Reshaping a nanobody against a Rieske protein

The surface this nanobody covers on its target, a Rieske (2Fe-2S) protein from Sphingomonadales, is built from strands and loops. It takes in the target's N-terminal segment, a neighboring loop, and a stretch near the C-terminus where acidic and hydrophobic side chains mingle. None of these binders has been made or tested, so every structure and every effect on binding is a prediction.

The target sequence: MIKDAETVKIAVAPLTDIPENGTRTFALHGKSVLVARTPAGVFAIENRCSHALQALEGGKLKGFHIFCPAHGVRFDMRDGSAMGRLTKLPINVWDVEIIDGVIHIGIDVE

The starting nanobody: QVQLVETGGGLVQPGGSLRLSCTASGFDGNFNRWTWYRQAPGKQRELVAVIRGPRSETNYTDSVRGRFTISRDNTKNMVYLQMNSLKPEDTAVYYCNVFARDSWGQGTQVTVSS

Residues are numbered sequentially along each chain, not by an antibody scheme. At the start, the binder's CDR1 runs along target residues V93 to I98, making backbone hydrogen bonds. CDR2 reaches the target's N-terminus and P90, while CDR3 lies near its K9 and E97. Each step mutates the best design so far and is compared with it.

The first step, N32L in CDR1, scores above the starting design. The asparagine donates a hydrogen bond to the backbone of target R78. Leucine gives that up but keeps the contact with target V93 and the backbone bond to D95. A nonpolar side chain may simply be a better neighbor for valine. L32 is carried forward.

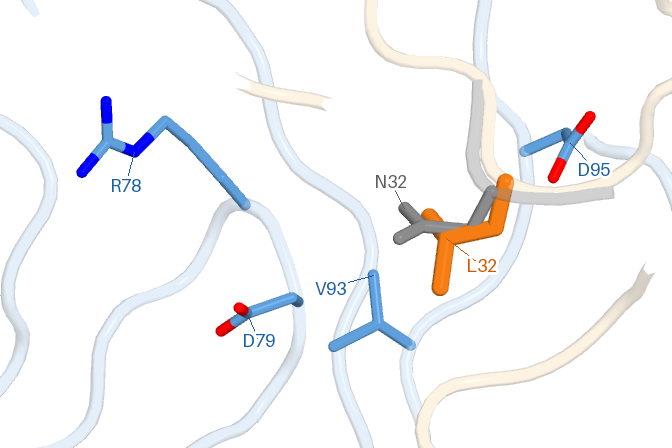
N32L beside target R78, V93 and D95, with the old side chain gray, the new one orange and the target's residues blue. Here and below, any dashes link polar atoms that lie close in one sampled model; the discussion ignores those that don't recur across predictions.

Next come R52V and R55L in CDR2, which together score far below the best design so far. R52 forms salt bridges with target D4 and D108, and R55 rests against target P90. With both replaced, the binder cannot be placed reliably. Lost charge pairing is a plausible cause, though the mutations are not separated here.

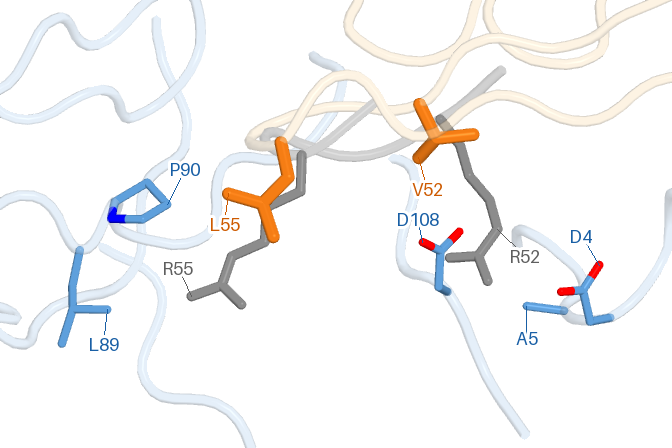
R52V and R55L near target D4, P90 and D108.

The pair F31Y and F99Y is computed to be strongly unfavorable. In CDR1, F31 lies against target D95 and E97. In CDR3, F99 nestles among target K9, D95, E97 and H104 to G106. The variant has no dependable binding mode, perhaps because one or both sites cannot accommodate an added hydroxyl.

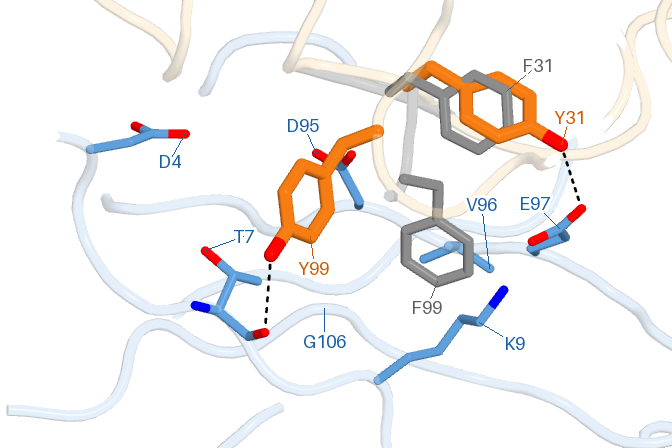
F31Y and F99Y among target K9, D95, E97 and G106.

F31N alone also scores far below the best design so far. A small polar amide replaces the ring that covers target D95 and E97, and the model finds no convincing complex. Despite its acidic neighbors, this position seems to need nonpolar bulk.

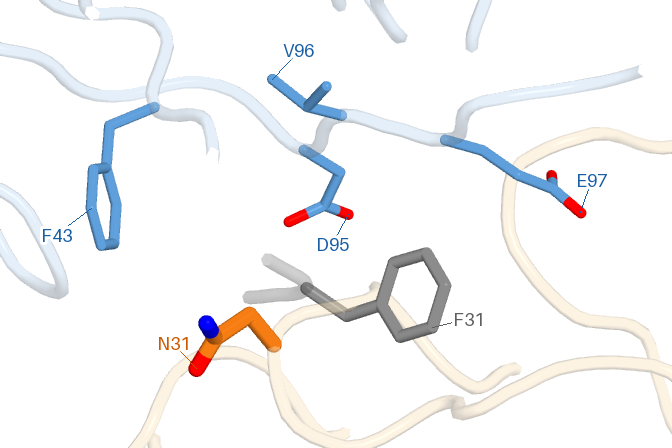
F31N next to target D95, V96 and E97.

With A100S in CDR3, the score is essentially unchanged. Alanine and serine both just graze target K9, so the hydroxyl adds no evident interaction. Alanine stays.

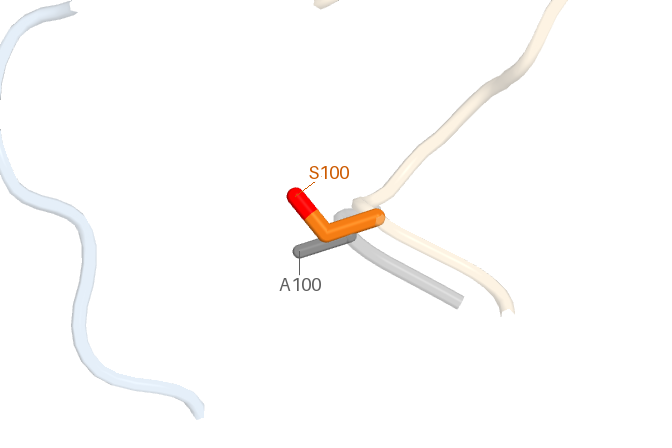
A100S, with no target residue close enough to be drawn.

R52Y is computed to be unfavorable. Tyrosine loses the arginine's salt bridges to target D4 and D108 and only brushes D108. This isolates position 52 and suggests that its positive charge matters.

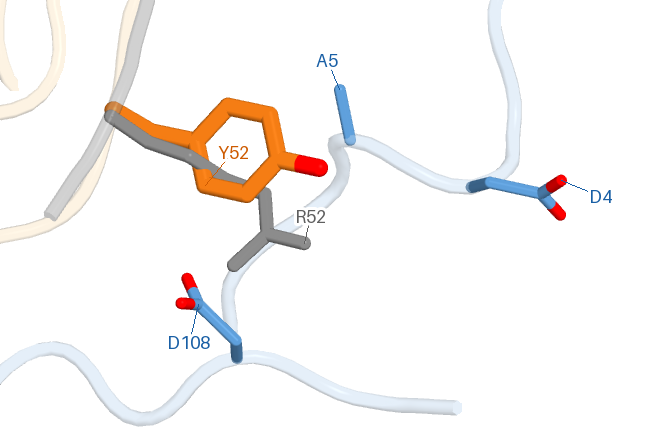
R52Y facing target D4, A5 and D108.

D28G, in CDR1, scores below the best design so far. Glycine keeps the backbone hydrogen bond to target I98 but has no side chain to lay against it, and binder F99 loses a backbone bond to target K9. New contacts elsewhere apparently do not compensate, and glycine may also loosen the loop.

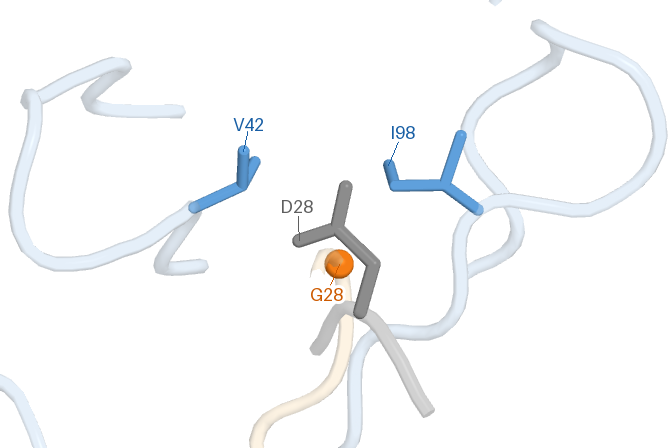
D28G near target V42 and I98.

Combining L32M with P54K in CDR2 is computed to be unfavorable. Methionine keeps leucine's contacts and adds target D79, while lysine touches target P90 and I91 as well as the proline's partner, N92. The wider contact does not explain the drop. Losing proline's rigidity might, but either mutation could be responsible.

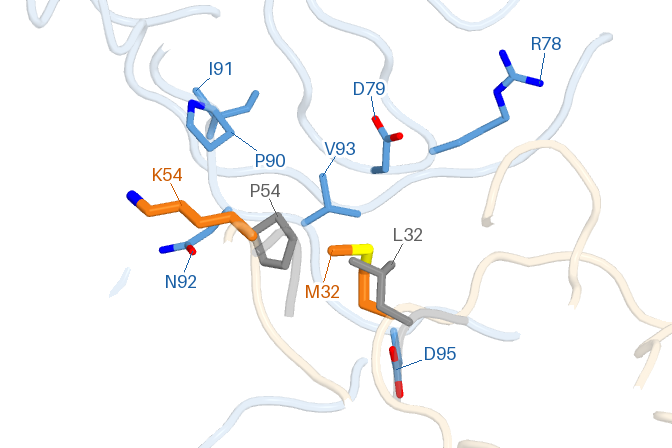
L32M and P54K along target D79 and P90 to V93.

R101I, in CDR3, scores far below the best design so far. The arginine's salt bridge with target E97 disappears, and isoleucine hardly reaches E97 or K9. Contacts shift elsewhere too, with binder N30 losing side-by-side contact with target R78 and F99 its bond to target K9. The charge pair may help hold the whole binder in position.

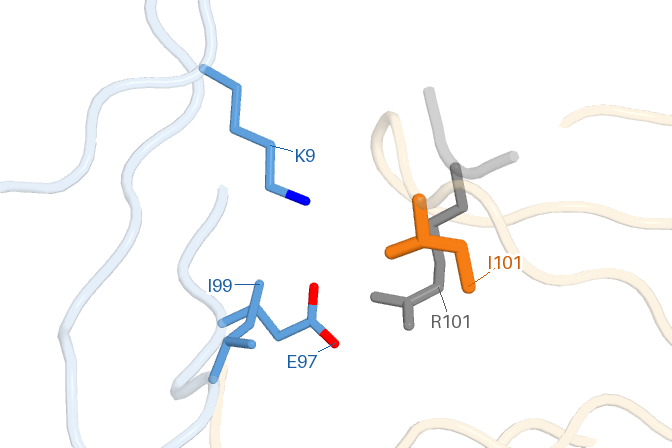
R101I near target K9 and E97.

D28E together with N59L in CDR2 scores above the best design so far. The longer glutamate retains the contact and backbone bond with target I98 and extends to V42. Leucine 59 stays against target I2 but drops the asparagine's hydrogen bond to the K3 backbone. Both plausibly improve nonpolar contact, so neither can claim the gain alone. Both are kept.

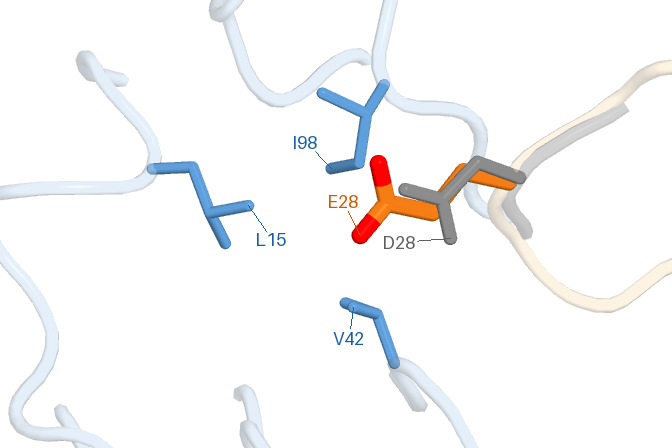
D28E beside target L15, V42 and I98.

The CDR1 pair G29H and R33N is computed to be strongly unfavorable. G29 sits lightly against target V42, V96 and E97, while R33 makes a salt bridge with target D4 and a backbone bond to D95. No trustworthy complex emerges for the variant. Crowding by histidine, loss of the charge, or both could be behind this.

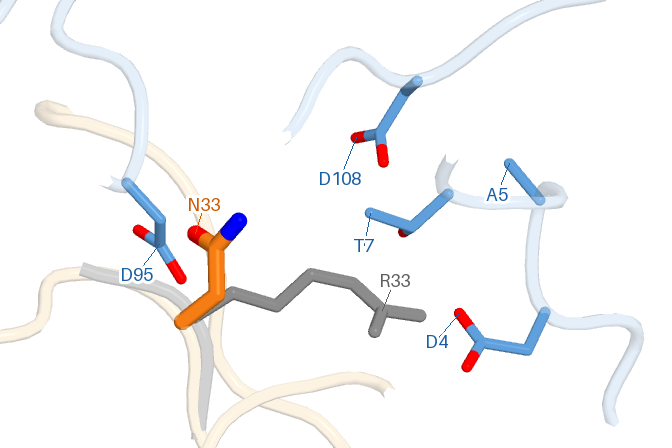
R33N laid onto the earlier design's pose, near target D4, D95 and D108.

E28M leaves the score about where it is. Methionine meets target V42 and I98 just as glutamate does and keeps the backbone bond, suggesting that reach matters more here than charge. E28 remains.

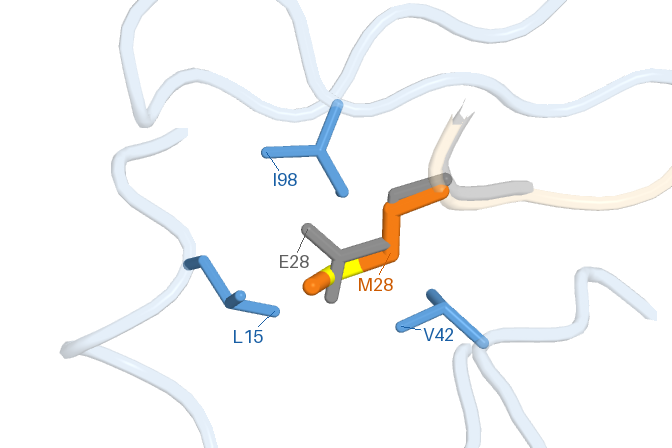
E28M beside target L15, V42 and I98.

Changing the neighboring CDR1 residue, F27K, is computed to be unfavorable. Phenylalanine only skims target E97, and lysine only skims P39. Yet binder E28 loses its packing against target I98, L32 its contact with D79, and F99 its bond to K9. The ring may support the loop's shape from behind.

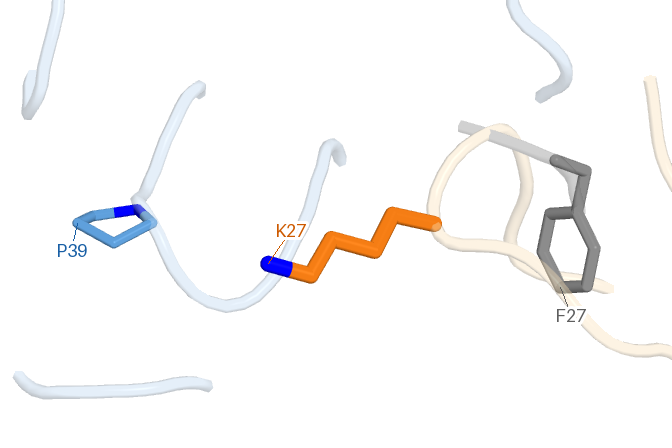
F27K near target P39, with the old binder laid onto the new pose.

R33K scores above the best design so far. Lysine preserves the salt bridge to target D4 and the backbone bond to D95, and adds a salt bridge to D108 and hydrogen bonds to T7 and the A5 backbone. Its compact charged tip seems to fit this polar pocket better than arginine's broad one. K33 is carried forward.

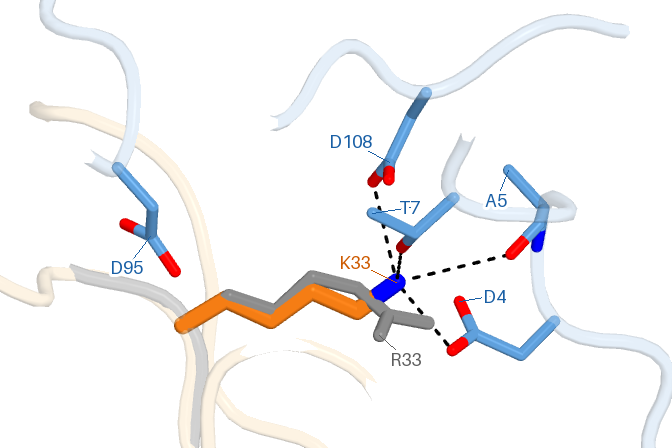
R33K among target D4, A5, T7, D95 and D108.

N30R in CDR1 with A100D scores far below the best design so far. N30 fits against target F43 and R78 and hydrogen bonds to the backbones of R78 and V96. A100 by now touches target T7 and makes a backbone bond to K9. The variant's placement is too uncertain to read contacts from. A bulky positive residue beside target R78 is a reasonable suspect, but the aspartate cannot be cleared.

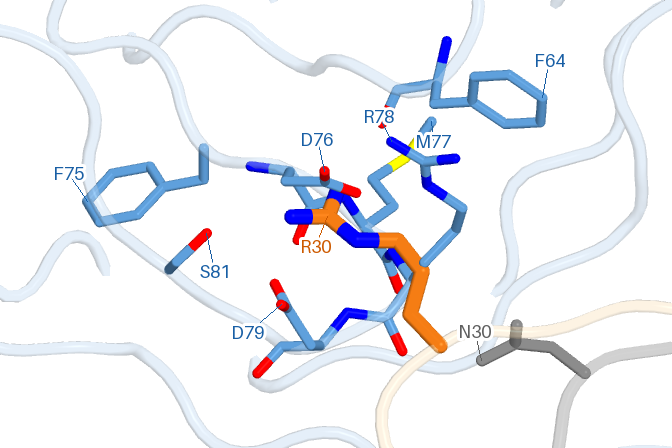
N30R laid onto the earlier design's pose, near target M77, R78 and D79.

F31L scores about level with the best design so far. Leucine holds the contact with target E97 and lets go of D95. Given the result with asparagine, a sizable hydrophobic side chain appears sufficient, aromatic or not. F31 is retained.

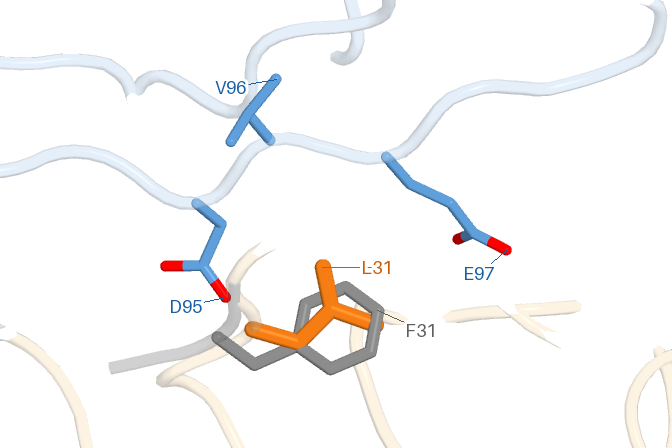
F31L next to target D95, V96 and E97.

R52Y, now with K33 present, is again computed to be unfavorable. Here the arginine pairs only with target D4, and tyrosine makes no lasting target contact. Binder L59 also loses touch with D4. The lysine evidently does not make R52 redundant.

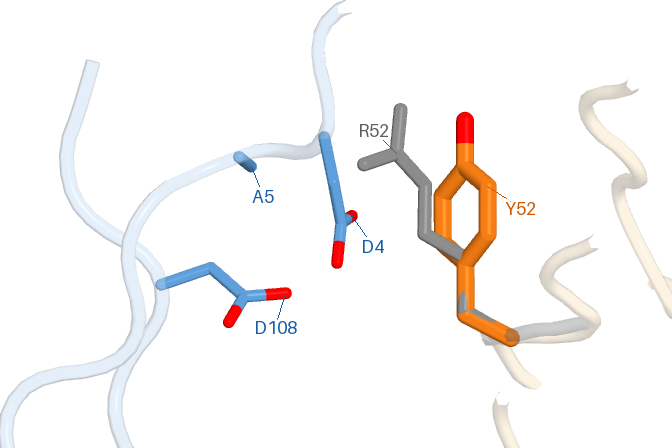
R52Y in the K33 design, near target D4, A5 and D108.

The best design overall carries D28E, N32L, R33K and N59L. It scores far above the start, and its interface is predicted with confidence.

The final sequence: QVQLVETGGGLVQPGGSLRLSCTASGFEGNFLKWTWYRQAPGKQRELVAVIRGPRSETLYTDSVRGRFTISRDNTKNMVYLQMNSLKPEDTAVYYCNVFARDSWGQGTQVTVSS

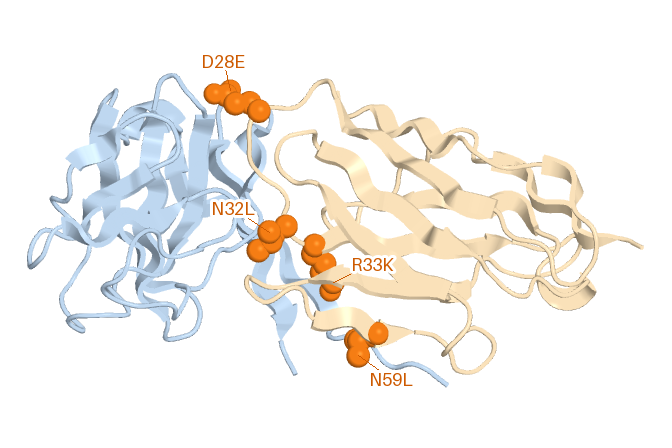
The final complex, with the target pale blue, the binder pale orange and the side chains that differ from the start as orange spheres.

The predictions favor a binder that answers this target's acidic residues with well-placed positive charges: lysine at 33 for target D4 and D108, arginine at 52 for D4, and arginine at 101 for E97. CDR1 supplies backbone bonds to target D95, V96 and I98, and does best with a long side chain at 28, phenylalanine or leucine at 31, and leucine at 32. Binder L59 covers target I2, N30 fits beside F43 and R78, and F99 makes broad contact between K9 and G106, though none of these is mutated on its own.

The computed results argue against removing the charge at 52 or 101, or placing glycine at 28, a small polar residue at 31, or lysine at 27. Paired mutations also counsel caution with added bulk at 29 and 30, a neutral residue at 33, and tyrosine at 31 and 99.